Engineer: The target is an HPt domain-containing protein from Bdellovibrio, and the binder is a helical, 90-residue minibinder.

Target: MEMSKVKVEIDADLQDLIPQFIENRKKDIESLSALVEKNDLQSIAQMAHKIKGAAAGYGFAELSDLAAQMEVAAKKNDATPLPDLVKKMRIHFLNIEIHYVPM

Starting binder: SMSMEFLKELQSLYNEIVKMFHEIDAKLGPKIPDIDALTKDLVSKAKEIRRKLREIEEAKEKDIKVMEELKKMILEFKKIFEEVLEKLNS

A model of the two together, with the target as the first chain:
């Protein structure tokens, strides 16, 4: 499978927040991965909700969308897509190129 | 100069906001209600400070009144960040 880079444009005025934001979300995604292994759907929905909200505020739209899909599936008691979704989240920051732009 | 020392003070205050923001972000747990609204509000505040500070940094002349207004805003937002941290640490 080819690993493609996706450009993510972030408001330059947020630049100082981004490195630690990424590290914090990597930790959250590790926790989410463990919850998926345990099939703890209630905790998955809660953690996905956190990641969705945090990512949206910074302009990480793809990450937020993946988290939203996990939240919806977990609330419907549908575990089927969760392993694939968390895998995409785990590699998300390997697959993006961040561009800081004036807004 | 006095205006350049004031600029350094504003930059230091902004760095404190960044540190507080990272502490809050790290302590946000999945059980916190309204986490997306809280995150958006804090990000918006930090961005507004950075933008206003950038405008001062890029200005050919430093306007002391603008710098005083920014300092007041930073201190008001810092109090908000401190209250959030206190709730998260309780």

Where is the site?

Analyst: On a mostly helical surface that mixes charged, hydrophobic and very small residues. All structures and binding effects here are computed, with no experimental test.

Engineer: If we swap in K47R, does the binder hold onto the target any differently?

Analyst: Not really; predicted binding matches the starting design, which remains our baseline. On helix 2, arginine keeps lysine's salt bridge to target D11 and its packing against L14 but loses D13, a conservative exchange of long, positive side chains.

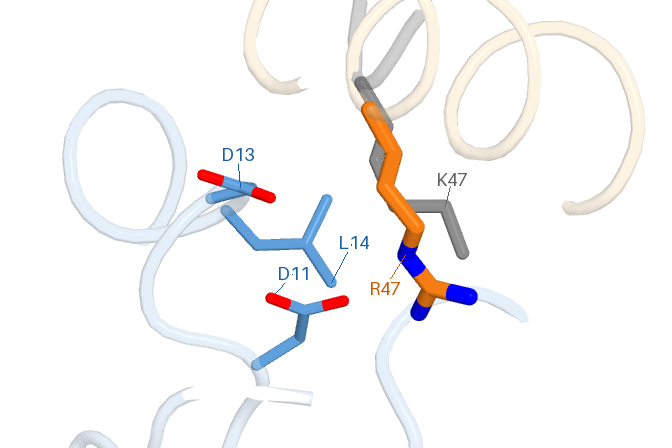
K47R beside target D11, D13 and L14, with the old side chain gray, the new one orange and target residues blue. The close-ups each come from a single predicted structure, whose polar contacts are dashed; the discussion ignores those that don't recur across predictions.

Engineer: What happens to binding if we go with Y14F?

Analyst: Predicted binding gets weaker. This helix 1 tyrosine hydrogen-bonds to target D16. Phenylalanine still rests against D16 but lacks the hydroxyl, so the missing bond probably explains the loss.

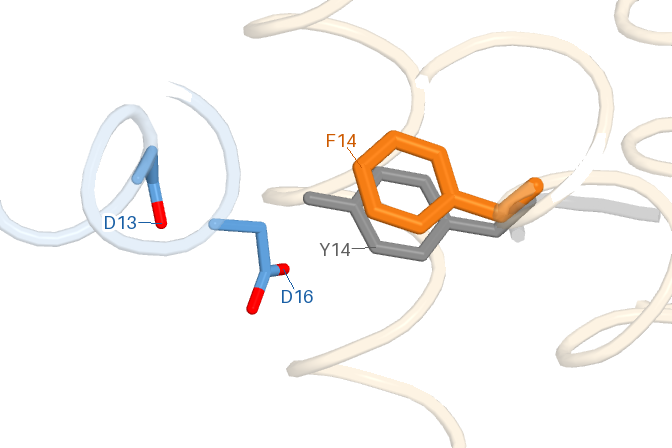
Y14F beside target D13 and D16.

Engineer: Does G29A disrupt the binder's association with the target?

Analyst: No, modeled association is essentially unaffected. This loop glycine only grazes target K50, and alanine makes no lasting contact.

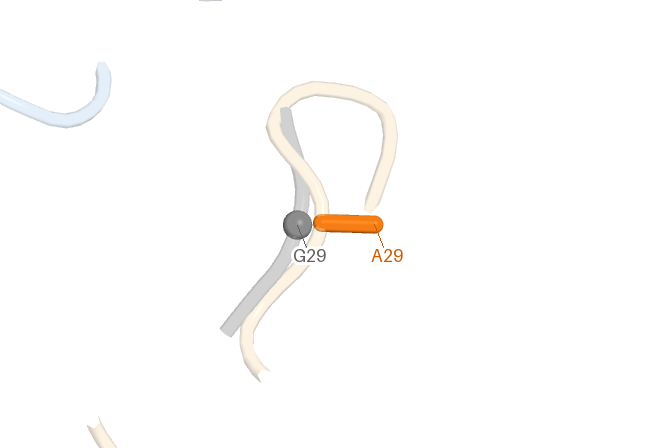
G29A, with no target residue close enough to draw.

Engineer: Following V18W, how does the mutant compare with the baseline?

Analyst: It is predicted to bind far worse. Both side chains meet target L17 from helix 1, but binder Y14 stops packing against target D16. Despite new contacts elsewhere, the bulky indole may unseat this helix.

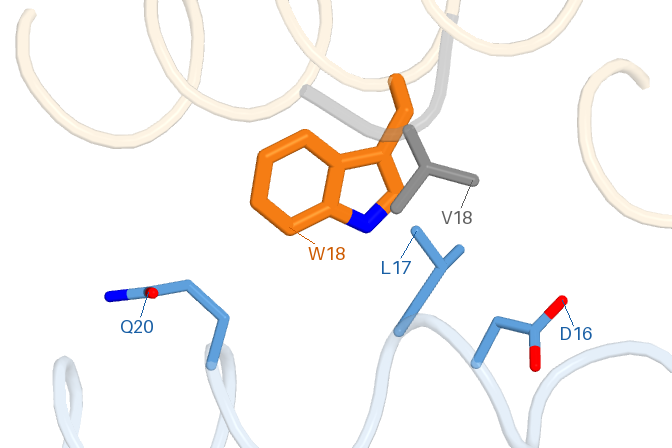
V18W beside target D16, L17 and Q20.

Engineer: What's the likely effect of K47I?

Analyst: A predicted gain in binding, so this becomes the baseline. Isoleucine gives up the salt bridge to target D11 yet still lies against D11, D13 and L14, while binder T39 gains target G57 and Y58. A compact hydrophobic group may suit L14 better than flexible lysine or arginine.

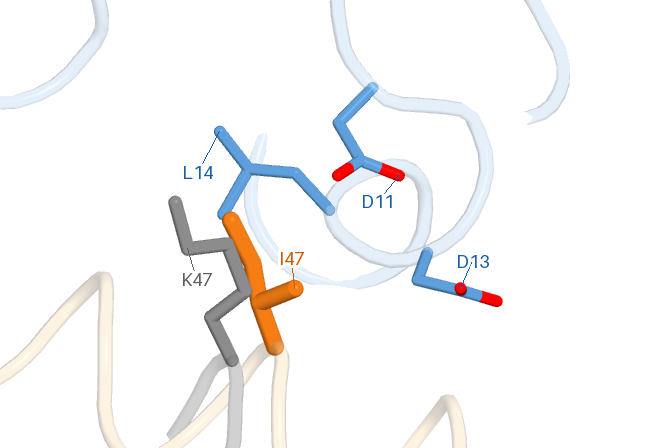
K47I beside target D11, D13 and L14.

Engineer: With K40H swapped in, does the binder hold on any differently?

Analyst: Yes, its predicted hold weakens. Lysine on helix 2 lies across target G57, which histidine only brushes. The shorter, stiffer side chain presumably covers that glycine less well.

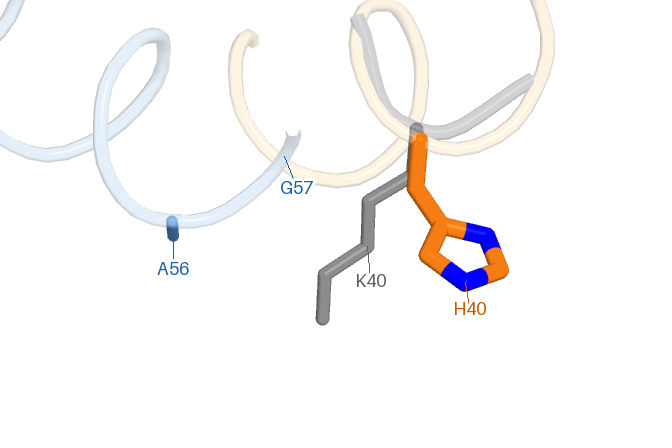
K40H beside target A56 and G57.

Engineer: What happens if we go with I35M?

Analyst: Predicted binding is roughly unchanged. On helix 2, methionine keeps isoleucine's contacts with target K50 and G53 but drops H49, and binder D36 leaves G53. A similarly sized hydrophobic residue seems an adequate replacement.

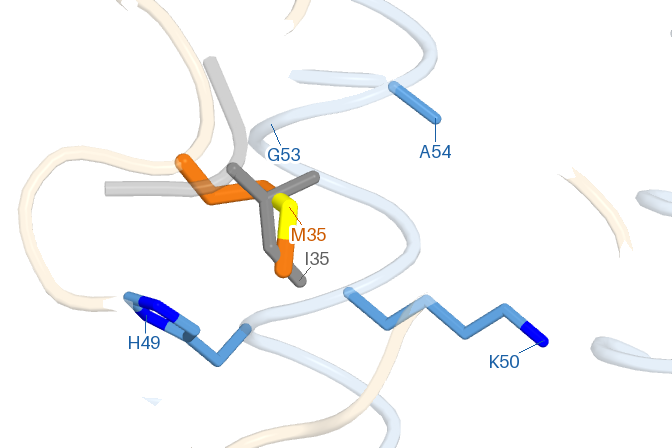
I35M beside target H49, K50, G53 and A54.

Engineer: Does D36K disrupt association?

Analyst: No, modeled association improves, and D36K joins K47I in the baseline. Aspartate at this helix 2 position touches only target G53, whereas lysine also reaches A56. Its longer chain plausibly covers more of these small residues.

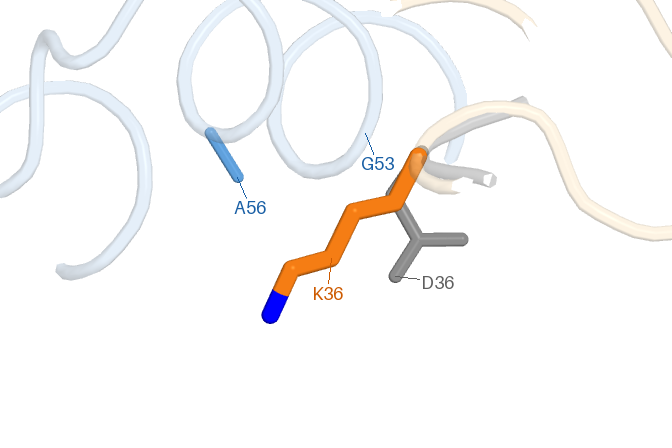
D36K beside target G53 and A56.

Engineer: Following L28Q, how does the mutant compare?

Analyst: It is expected to bind worse than the baseline. The loop leucine leans on target K50, while glutamine hardly meets it, and binder I47 loses target D13. Lysine's hydrocarbon stem probably prefers a nonpolar neighbor.

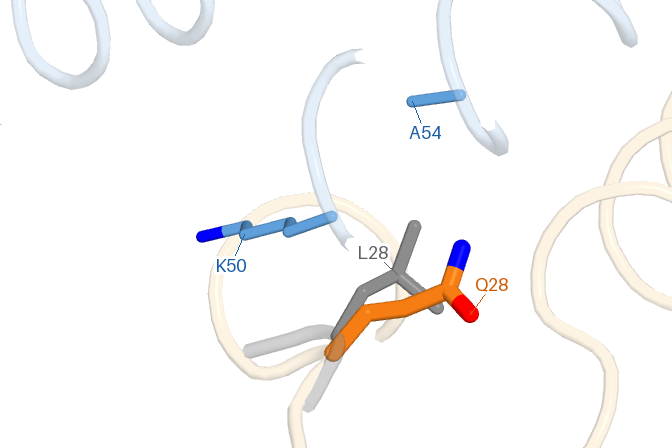
L28Q beside target K50 and A54.

Engineer: What's the likely effect of F81L?

Analyst: Predicted binding improves, so the baseline now carries K47I+D36K+F81L. Neither residue at this helix 3 position makes persistent contact with the target, so the contacts don't explain the gain.

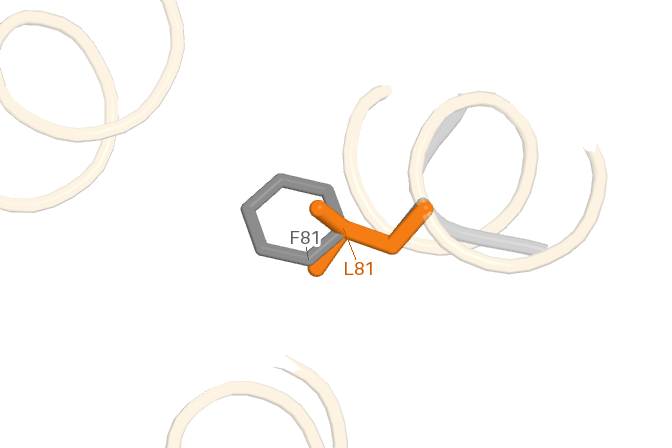
F81L, with no target residue close enough to draw.

Engineer: If we swap in K36E, does the hold change?

Analyst: Not really; it is predicted to be about the same, and lysine stays. Glutamate touches target G53 and A56 just as lysine does. Since opposite charges fare alike, reach is the likelier reason for the earlier gain over aspartate.

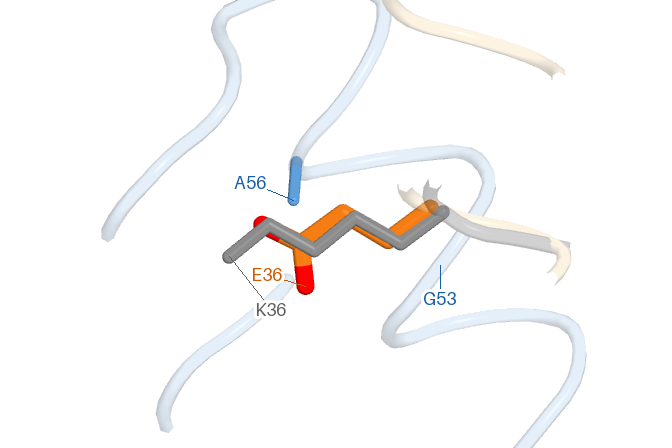
K36E beside target G53 and A56.

Engineer: What happens to binding with A26Q?

Analyst: Very little, by prediction. This helix 1 residue hydrogen-bonds to target K50 through its backbone, which glutamine offers just as alanine does.

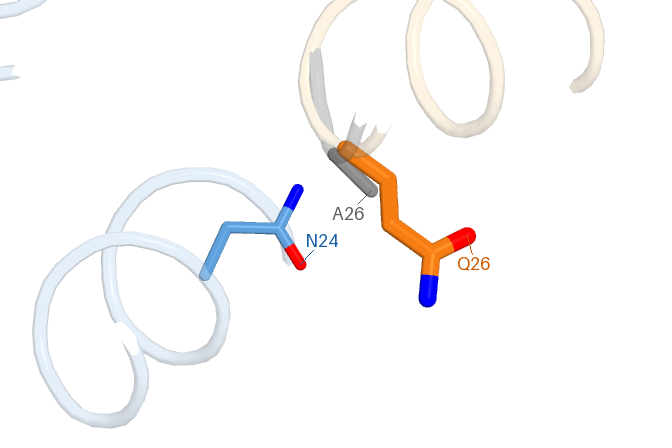
A26Q beside target N24.

Engineer: Does R50K disrupt association?

Analyst: No, computed association is about level, and arginine stays. Lysine preserves this helix 2 position's contact with target D13 and adds a salt bridge to D16. Either long, positive residue appears to suit this acidic patch.

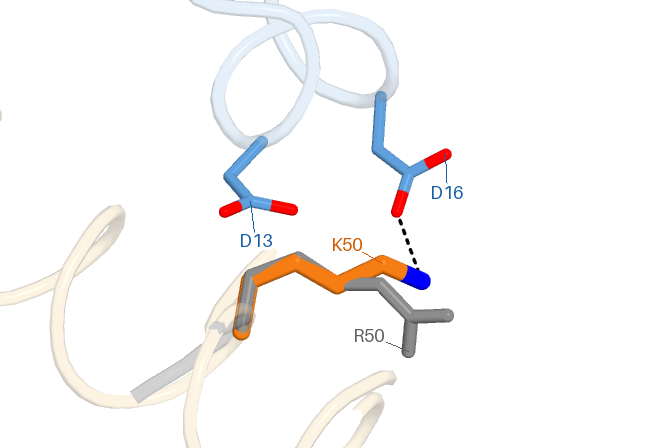
R50K beside target D13 and D16.

Engineer: After I35A, how does the mutant compare with the baseline?

Analyst: Its predicted binding is worse. Isoleucine sits against target K50 and G53, whereas alanine merely skims H49 and G53. The binder's loop gains contacts, but its F21 loses target Y58 and its H22 loses target L17. Removing bulk may shift how the binder sits.

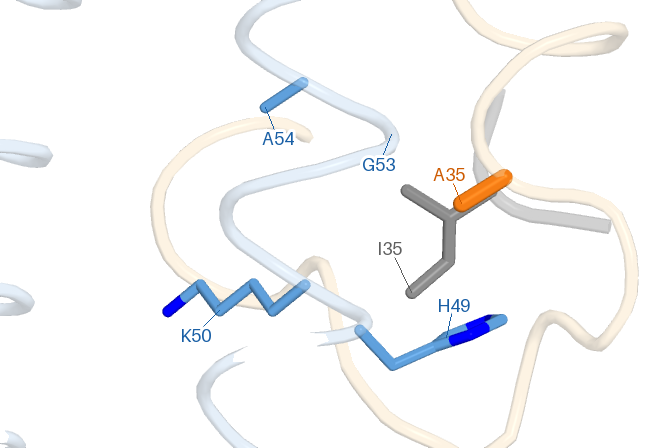
I35A beside target H49, K50, G53 and A54.

Engineer: What's the likely effect of F21H?

Analyst: No real change is expected. Histidine on helix 1 keeps the contact with target L17 and trades phenylalanine's packing against Y58 for a hydrogen bond to it, which may compensate.

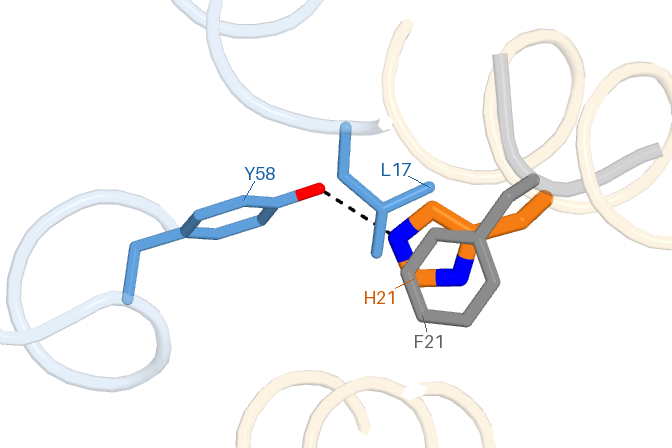
F21H beside target L17 and Y58.

Engineer: If we swap in V43Y, does the binder hold on differently?

Analyst: Yes, its predicted hold is far weaker. Valine on helix 2 nestles against target L14 and Y58. Tyrosine meets G57 and Y58, even hydrogen-bonding to the latter, but leaves L14. Binder F21 and T39 both lose Y58, suggesting that the large ring crowds out its neighbors.

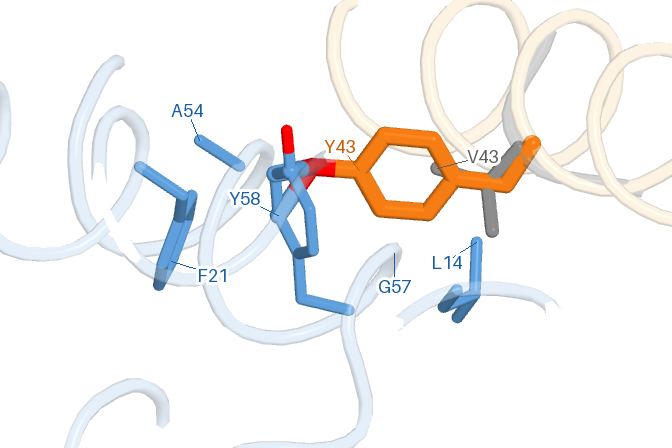
V43Y beside target L14, F21, A54, G57 and Y58.

Engineer: And what happens with V43S?

Analyst: Modeled binding gets weaker. Serine keeps target Y58 and hydrogen-bonds to the backbone of G57, but it too loses L14. A polar bond apparently cannot replace valine's hydrophobic fit.

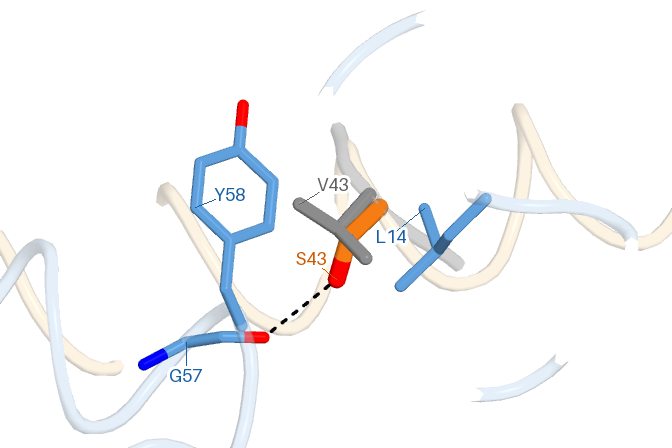
V43S beside target L14, G57 and Y58.

Engineer: Does R50N disrupt association?

Analyst: Yes, predicted association suffers. Asparagine still touches target D13, but binder R54 moves its salt bridge from D13 to target D16, and binder Y14 stops packing there. Since lysine is tolerated, the cost probably comes from losing charge, length or both.

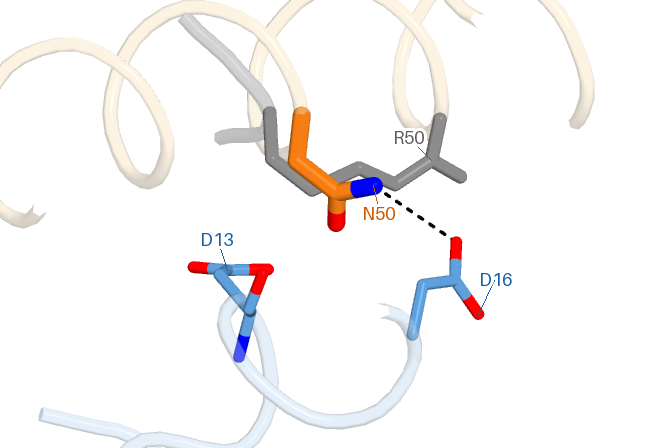
R50N beside target D13 and D16.

Engineer: Following I35W, how does the mutant compare?

Analyst: It is predicted to bind worse than the baseline. Tryptophan retains target K50 and G53, but binder L28 loses its contact with K50. Taken with alanine and methionine, this suggests a space suited to a medium-sized side chain.

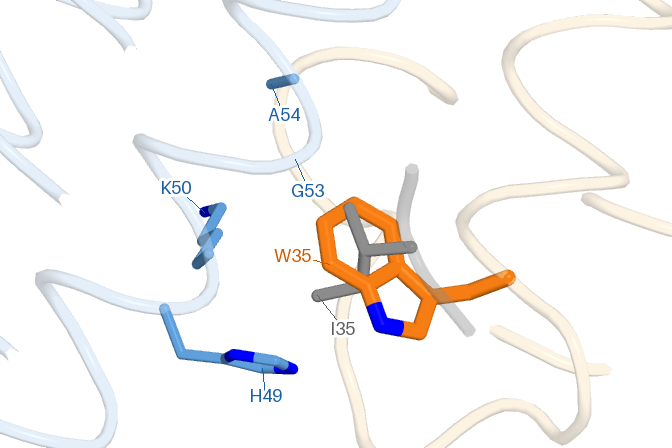
I35W beside target H49, K50, G53 and A54.

Engineer: Which design is best overall?

Analyst: The one with the substitutions K47I+D36K+F81L. It is predicted to bind far better than the start, with a confidently modeled interface.

Its sequence: SMSMEFLKELQSLYNEIVKMFHEIDAKLGPKIPDIKALTKDLVSKAIEIRRKLREIEEAKEKDIKVMEELKKMILEFKKILEEVLEKLNS

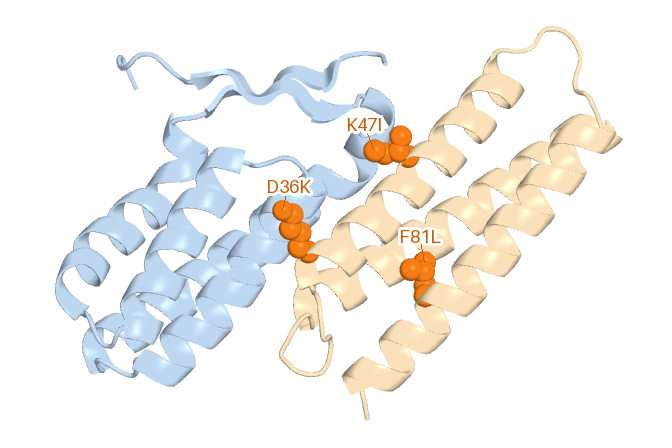
The final complex, with the target pale blue, the binder pale orange and the side chains of K47I+D36K+F81L as orange spheres.

Engineer: So what does this target want from a binder?

Analyst: The predictions favor compact hydrophobic residues at binder positions 18, 43 and 47, against the patch formed by target L14, L17 and Y58. Binder position 21 accepts phenylalanine or histidine there. Near target K50, they favor leucine at binder position 28 and isoleucine or methionine at 35.

Over the small target residues G53, A56 and G57, long, flexible side chains fare best: lysine or glutamate at binder position 36, and lysine at 40. Acidic target D13 and D16 suit the hydroxyl of binder Y14 and a long, positive residue at binder position 50. Away from the interface, leucine is preferred to phenylalanine at 81.

The predictions argue against large aromatics at binder positions 18, 35 and 43, against shortening 35, 40 or 50, and against polar replacements at 28 or 43. At 43, even a new hydrogen bond does not appear to repay lost hydrophobic packing.